Antibody Fv variants against a Flavobacteriales acyl carrier protein

The starting design was an antibody Fv modelled against a largely helical, acidic face of an acyl carrier protein from Flavobacteriales, with loops from both chains meeting the target. Every structure and effect on binding described here was computed, so each is a presumably sensible estimate and none is a measurement.

Target sequence: MDEFKIRFNKLLVHKFGVHQNQIRPEAYFTKDLGADMLDIVELMLEFENEFNIAIPENEAEKLNTFGDAETYIRNVIENADS

Starting design: VH: QVQLQESGPGLVKPSETLSLTCTVSGFSDNQGLMIWVRQAPGKGLEWLGVIWHTGTTFYNTPFTSRLTISVDTSKNQFSLKLSSVTAADTAVYYCARKKFLSGEHWGQGTLVTVSS VL: EIVLTQSPDFQSVTPKEKVTITCRASQSVGTILHWYQQKPDQSPKLLIKHASTLQSGIPSRFSGSGSGTDFTLTINSLEAEDAATYYCQQASPLPWTFGQGTKLEIK

Folding the sequences together gives this model.
Amino acid sequence: MDEFKIRFNKLLVHKFGVHQNQIRPEAYFTKDLGADMLDIVELMLEFENEFNIAIPENEAEKLNTFGDAETYIRNVIENADS
Amino acid sequence: QVQLQESGPGLVKPSETLSLTCTVSGFSDNQGLMIWVRQAPGKGLEWLGVIWHTGTTFYNTPFTSRLTISVDTSKNQFSLKLSSVTAADTAVYYCARKKFLSGEHWGQGTLVTVSS
Amino acid sequence: EIVLTQSPDFQSVTPKEKVTITCRASQSVGTILHWYQQKPDQSPKLLIKHASTLQSGIPSRFSGSGSGTDFTLTINSLEAEDAATYYCQQASPLPWTFGQGTKLEIK
Repeated sequence: MDEFKIRFNKLLVHKFGVHQNQIRPEAYFTKDLGADMLDIVELMLEFENEFNIAIPENEAEKLNTFGDAETYIRNVIENADS
Repeated sequence: QVQLQESGPGLVKPSETLSLTCTVSGFSDNQGLMIWVRQAPGKGLEWLGVIWHTGTTFYNTPFTSRLTISVDTSKNQFSLKLSSVTAADTAVYYCARKKFLSGEHWGQGTLVTVSS
Repeated sequence: EIVLTQSPDFQSVTPKEKVTITCRASQSVGTILHWYQQKPDQSPKLLIKHASTLQSGIPSRFSGSGSGTDFTLTINSLEAEDAATYYCQQASPLPWTFGQGTKLEIK
């Protein structure tokens, strides 16, 4: 497991109380974890803070699963480092 | 145990600003979000707005010009100010605390009457 | 803005009967619809989250179902303590909206 994945999982477990076995790429924030829109906004704000990135509203709307979020954040970080 | 308590004046004159404070106790962290809801006498629930602990806000459309919600995370307090009130703003005002994947907690409500 | 329309507005019910309250959304909210109970002079209490998830401490006689635009709250065997006003609330798009409420009274 690479350094990014460790940080991503750690944020979810420690800040949000997500159990490690719930962190699957295909798991939906809404129907699988029971998040509503206010929860999703909270989650996106914490992703922005943790990874020092911006997640515009039109991009945040596309992030429905852990896999979506991981892919997006990883791409933003890697492009900023290039 | 999580407890929320609304406080502020019970009577406000028309055209003035309604100001309320909600004090939250029993949490070990400041994460999550705070919500204001109101209920006019004999009527249903009306969502006013929300503030995340970061200071980010979202206000219900009818209130965007008159409502300010703020937070003091060092005191676990958040505030509501509603300007230019009329009799239509007479209601019981509730604060509530919500944390991701946790339950929600409501204050007992406080009646604010707008009257000359 | 999503409008939630509850039915009925008011119902007088005999104890131990089954009660059904409906909530219809003006557009799909998926399953992100909550049900609240409010007793006189009390704050609202969350009963059911995400259409069907019963909250801790809520009696099993309460249940919820539905998705999309049509949702149902059911009280399988009404108790006297269930006399209250019930609200549905969507929490998918902001702003949140509530249904107009359904008042249950005991005959």

Numbering runs sequentially along each chain, and residues without a chain label belong to the target. Target L38 sat among heavy-chain L33, I35, V50 and W52 and light-chain L94 and W96. Beside it, heavy-chain K98 formed salt bridges with D36 and D39. Heavy-chain F100 and L101 reached toward F16 and target L33, while heavy-chain G32 and H53 hydrogen-bonded to E42 and E46, respectively.

The first candidate carried light-chain H50N, in CDR-L2, where the histidine had rested against T30, G34 and A35 and hydrogen-bonded to the backbone of the latter two. It outperformed the start in silico and became the running best. Asparagine kept only the bond to G34, but heavy-chain L101 took over the A35 contact from heavy-chain F100 and gained a backbone hydrogen bond to D39. The benefit may have come from this resettling of CDR-H3.

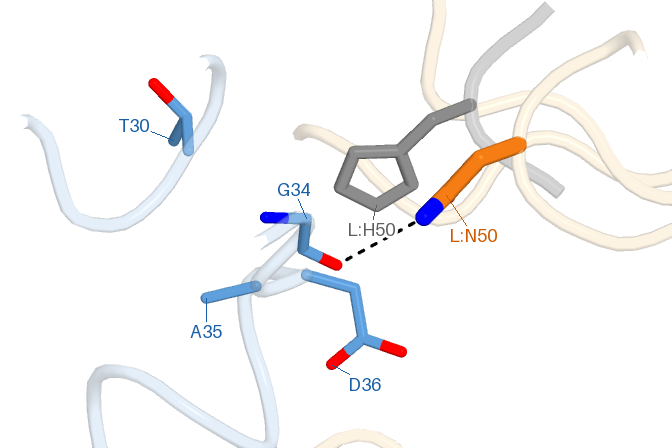
Light-chain H50N near target T30, G34, A35 and D36, with the old side chain in gray, the new one in orange and target residues in blue. Each close-up shows one of several predicted models, with close polar atoms joined by dashes; the discussion ignores those that don't recur across predictions.

Heavy-chain L101H replaced the CDR-H3 leucine that now lay against target L33, A35 and D39. The modelled interaction became much weaker, and the swap was dropped. Histidine instead met F16 and G17 and hydrogen-bonded to their backbone, while heavy-chain F100 lost L43 and touched K15. A polar ring probably suited the leucine's partly nonpolar site poorly.

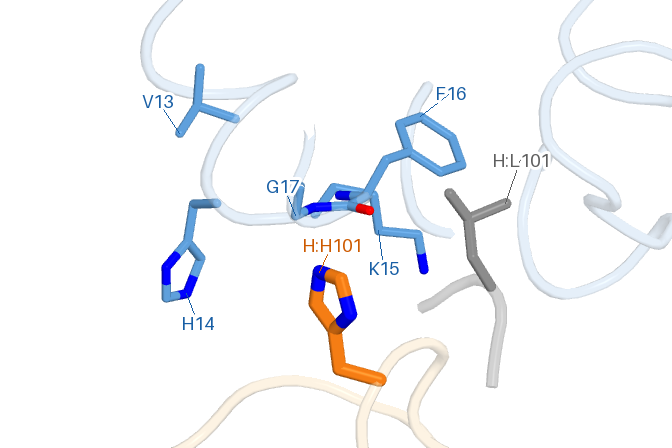
Heavy-chain L101H near target K15, F16 and G17, with the old binder laid onto the new pose.

Light-chain K49D reversed the charge of a framework residue that had only grazed G34. The calculation disfavored it, so lysine stayed. Aspartate made no lasting target contact, and heavy-chain I35 lost touch with L38. Repulsion from the acidic target is a plausible cause, since charges act beyond direct contact.

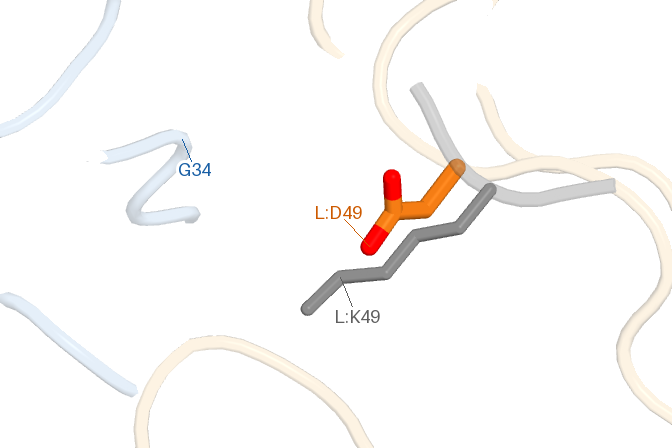
Light-chain K49D near target G34.

In heavy-chain F100K, lysine replaced a CDR-H3 ring that had leaned on F16, D39 and L43. This candidate was far less likely to bind, by the model, and was set aside. It could not be placed reliably on the target, leaving no new contacts to interpret. Presumably the surface formed by F16 and L43 needed a hydrophobic partner, despite the acids nearby.

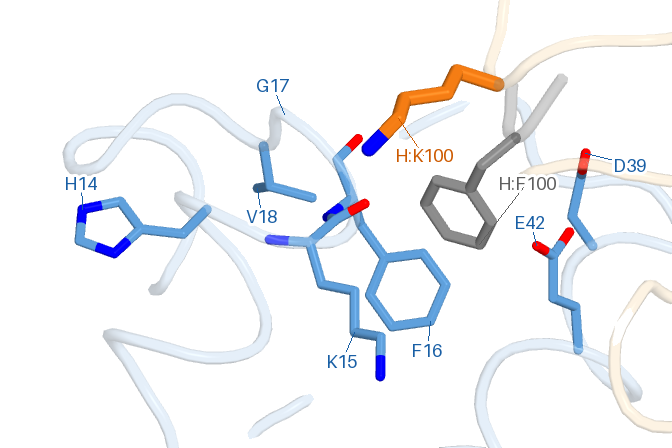
Heavy-chain F100K laid onto the earlier design's pose, near target F16, V18, D39 and E42.

The neighboring swap, heavy-chain K99H, changed a lysine that made only marginal contact with D39. Predicted binding was essentially unchanged, and the running best stood. Histidine found no steady partner. Heavy-chain Q31 gained contacts with H14 and E46, and heavy-chain H53 bonded to E42, while heavy-chain F100 and L101 lost some packing. These shifts may have offset one another.

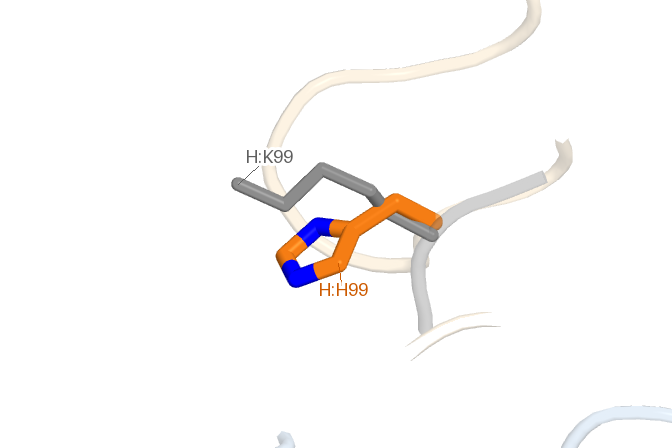
Heavy-chain K99H, with no target residue close enough to be drawn.

Heavy-chain K98N put a short, neutral side chain in place of the CDR-H3 lysine bridging D36 and D39. The swap was predicted to diminish binding sharply and was not kept. The model settled on no dependable arrangement of the complex, which suggests that the lysine had helped anchor the antibody at this acidic pair.

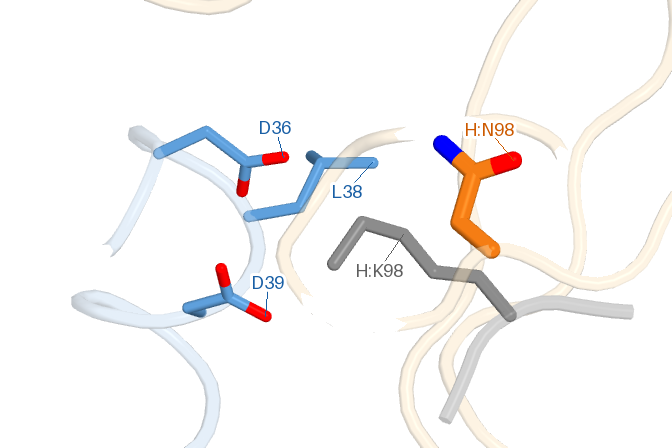
Heavy-chain K98N laid onto the earlier design's pose, near target D36, L38 and D39.

Heavy-chain T54Y enlarged a CDR-H2 residue that had just brushed L45. It underperformed the running best in silico, and threonine was retained. Tyrosine reached N49, but heavy-chain W52 shifted toward E46 and N49, giving up L38 and V41 along with its hydrogen bond to the L38 backbone. The new peripheral contacts apparently did not repay the loss of central ones.

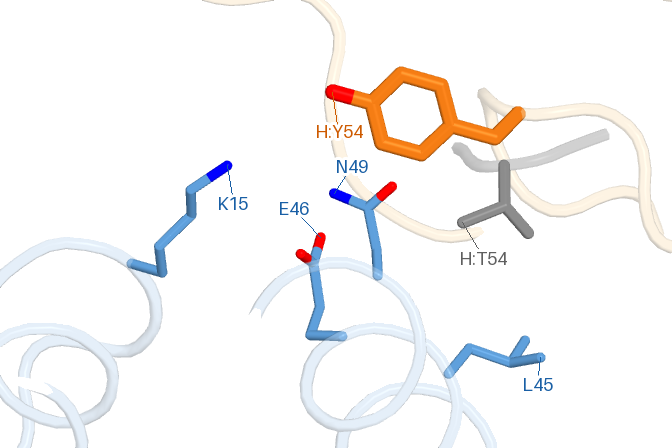
Heavy-chain T54Y near target K15, L45, E46 and N49.

Light-chain P93S altered a CDR-L3 proline that lay at the edge of contact with M37. The calculation favored this candidate, which became the running best with light-chain H50N still in place. Serine touched M37 just as lightly, so the contacts did not explain the gain. Release of proline's backbone constraint is one possibility.

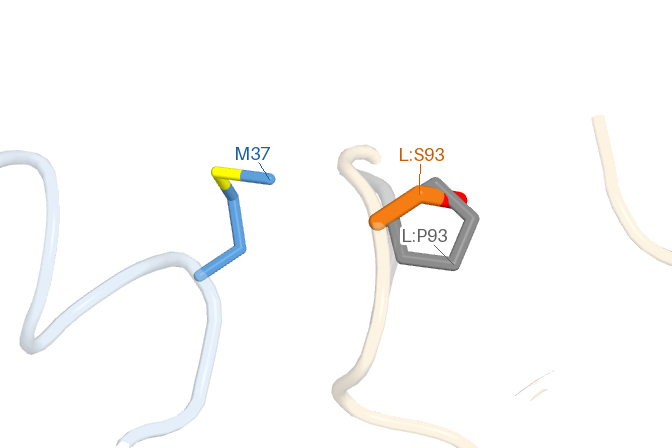
Light-chain P93S near target M37.

Farther along that loop, light-chain W96L exchanged a tryptophan that had rested on L38. The modelled interaction grew stronger, and the swap was carried forward. Leucine still met L38, light-chain L94 no longer did, and heavy-chain L101 gained packing against D39. A smaller hydrophobic side chain may have let the target seat more comfortably between the chains.

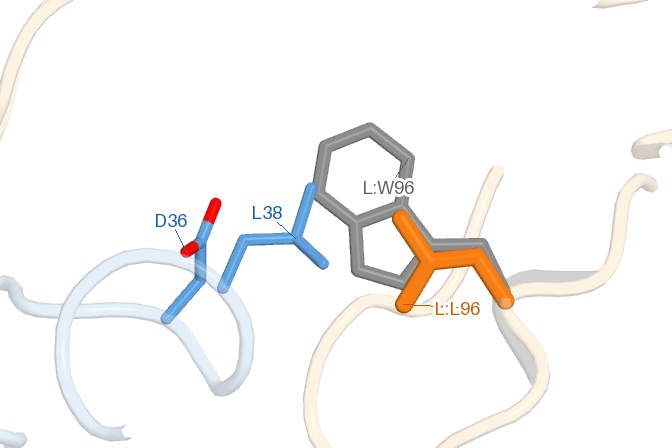
Light-chain W96L near target D36 and L38.

Heavy-chain L101V shortened the leucine in contact with target L33, A35 and D39. The model rated the two about equally, so leucine remained. Valine lay against G34 and A35 and preserved the backbone hydrogen bond to D39. Elsewhere, light-chain H34 bonded to D36 and heavy-chain F100 lost L43. Given the histidine result, aliphatic character seemed to matter here more than exact length.

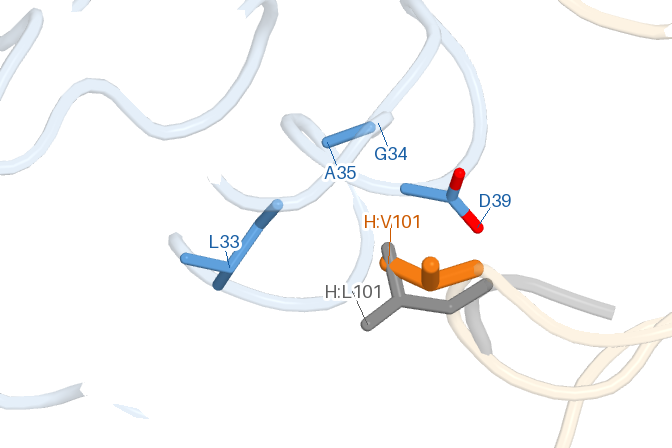
Heavy-chain L101V near target L33, G34, A35 and D39.

Heavy-chain K98Y introduced an aromatic ring where lysine had paired with D36 and D39 and also touched L38. Binding was predicted to diminish, and the candidate was discarded. Tyrosine held the L38 contact but formed no salt bridges, and heavy-chain F100 and L101 lost packing against L43 and D39, respectively. Both replacements at this position thus pointed to a need for positive charge, with tyrosine's bulk perhaps providing some support that asparagine could not.

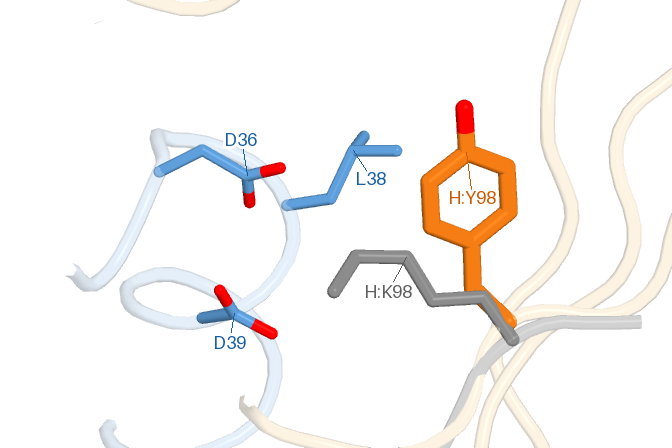
Heavy-chain K98Y near target D36, L38 and D39.

With heavy-chain W52V, valine replaced a CDR-H2 tryptophan that had spanned L38, V41, E42 and L45 and hydrogen-bonded to the L38 backbone. By the model, this candidate was less likely to bind, and it was not adopted. Valine reached only L45, although heavy-chain F58 picked up V41. The likely cost was the indole's broad coverage of the helix and its hydrogen-bond donor.

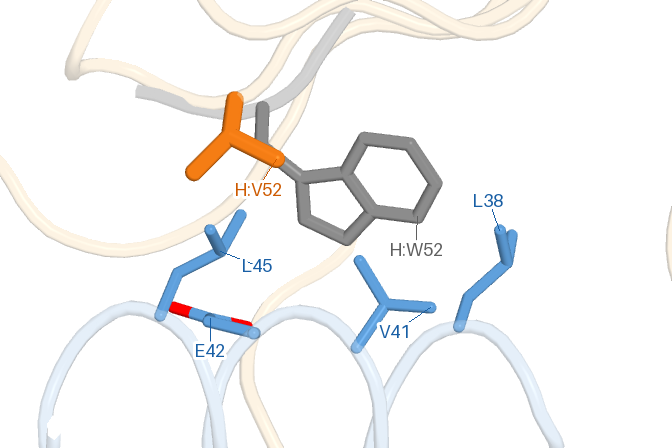
Heavy-chain W52V near target L38, V41, E42 and L45.

Heavy-chain F100L placed an aliphatic side chain where phenylalanine had met F16, D39 and L43. It came out level with the running best in silico, and phenylalanine stayed. Leucine contacted target F16, L33, A35 and D39, and heavy-chain K99 engaged K15, F16 and E42. In exchange, heavy-chain G32, T56 and L101 lost their respective contacts with target E42, L45 and L33. A sizeable hydrophobic group apparently sufficed without being aromatic.

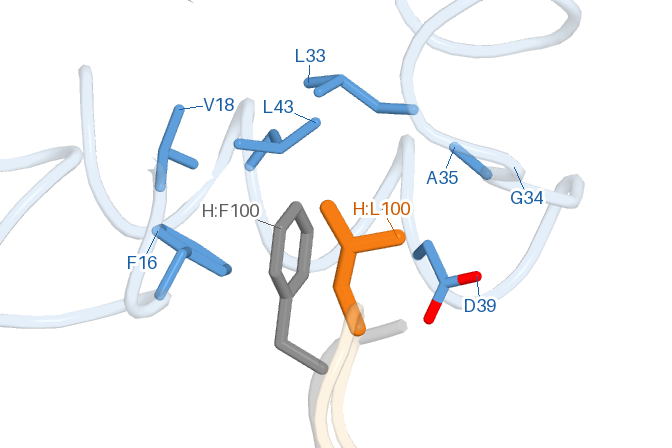
Heavy-chain F100L near target F16, L33, A35, D39 and L43.

Light-chain N50F changed the asparagine that hydrogen-bonded to the G34 backbone. The calculation showed no real preference, and asparagine was kept. Phenylalanine lay along G34, A35 and D36, and heavy-chain F100 gained contact with E42. Packing may have compensated for the lost hydrogen bond. Since a ring was tolerated, smaller size alone probably did not explain asparagine's earlier advantage over histidine.

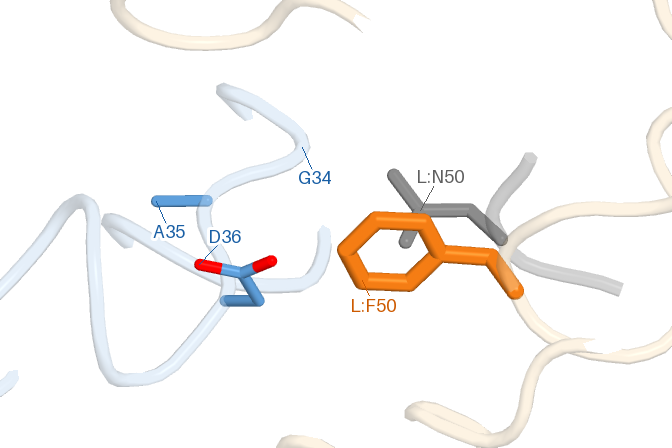
Light-chain N50F near target G34, A35 and D36.

Heavy-chain H53R substituted arginine for a CDR-H2 histidine that touched and hydrogen-bonded to E46. The modelled interaction held about steady, leaving the running best as it was. Arginine formed a salt bridge with E46 but also approached the positively charged K15, and heavy-chain G32 lost its backbone bond to E42. These penalties plausibly cancelled the new attraction.

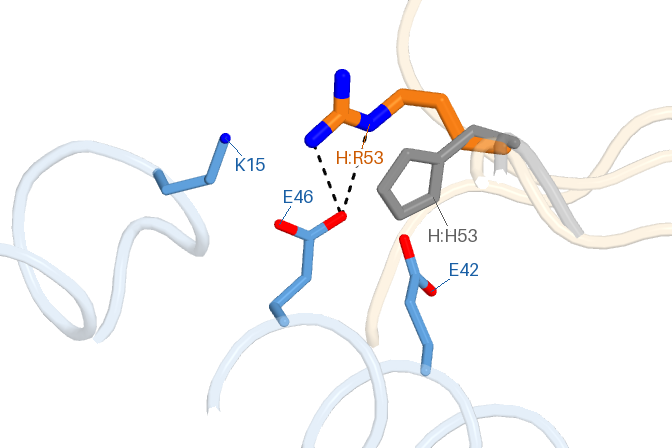
Heavy-chain H53R near target K15, E42 and E46.

Heavy-chain F100V put a small, branched side chain in place of the ring lying against F16, D39 and L43. It was disfavored by the calculation and was not retained. Valine touched the same residues as well as E42, and hydrogen bonds appeared from heavy-chain H53 to E42 and from light-chain H34 to D36. However, heavy-chain G32 lost E42 and heavy-chain T56 lost L45. Those losses also accompanied the tolerated leucine, so the contacts gave no clear explanation. Valine may simply have filled the hydrophobic site less fully.

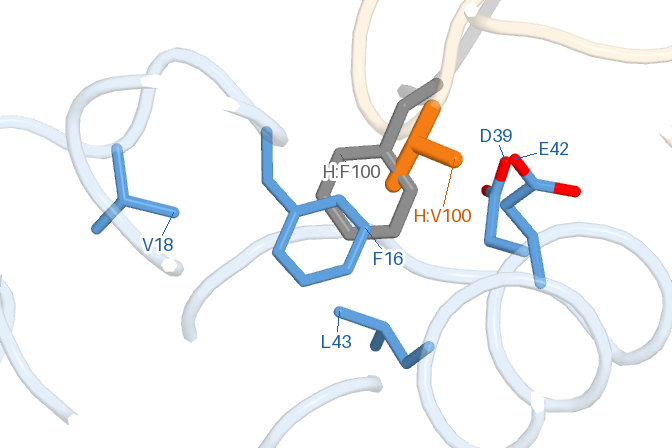
Heavy-chain F100V near target F16, V18, D39, E42 and L43.

The best design overall was light-chain H50N + P93S + W96L, with the heavy chain unchanged. It outperformed the start by a wide margin in silico, and its interface was predicted with confidence.

Final design: VH: QVQLQESGPGLVKPSETLSLTCTVSGFSDNQGLMIWVRQAPGKGLEWLGVIWHTGTTFYNTPFTSRLTISVDTSKNQFSLKLSSVTAADTAVYYCARKKFLSGEHWGQGTLVTVSS VL: EIVLTQSPDFQSVTPKEKVTITCRASQSVGTILHWYQQKPDQSPKLLIKNASTLQSGIPSRFSGSGSGTDFTLTINSLEAEDAATYYCQQASSLPLTFGQGTKLEIK

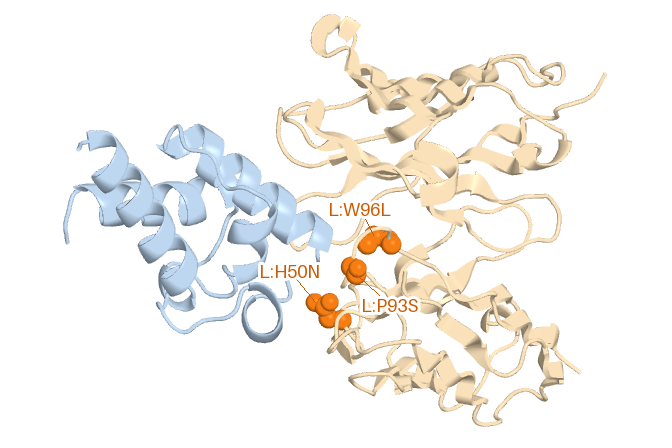
The whole final complex, with the target in pale blue, the binder in pale orange and the side chains that differ from the start as orange spheres.

Overall, the predictions favored a binder that surrounds target L38 with hydrophobic side chains and meets the adjacent D36 and D39 with a positive charge. The interface rested on lysine at heavy-chain 98, tryptophan at heavy-chain 52, phenylalanine or leucine at heavy-chain 100, and leucine or valine at heavy-chain 101. On the light chain, the model preferred leucine to tryptophan at 96 and serine to proline at 93, and it accepted asparagine or phenylalanine at 50. Heavy-chain 53 and 99 tolerated the swaps tried without benefiting. The predictions argued against neutralizing heavy-chain 98, putting charged or polar groups at heavy-chain 100 or 101, shrinking heavy-chain 52 or 100 to valine, adding a bulky ring at heavy-chain 54, and placing an acid at light-chain 49.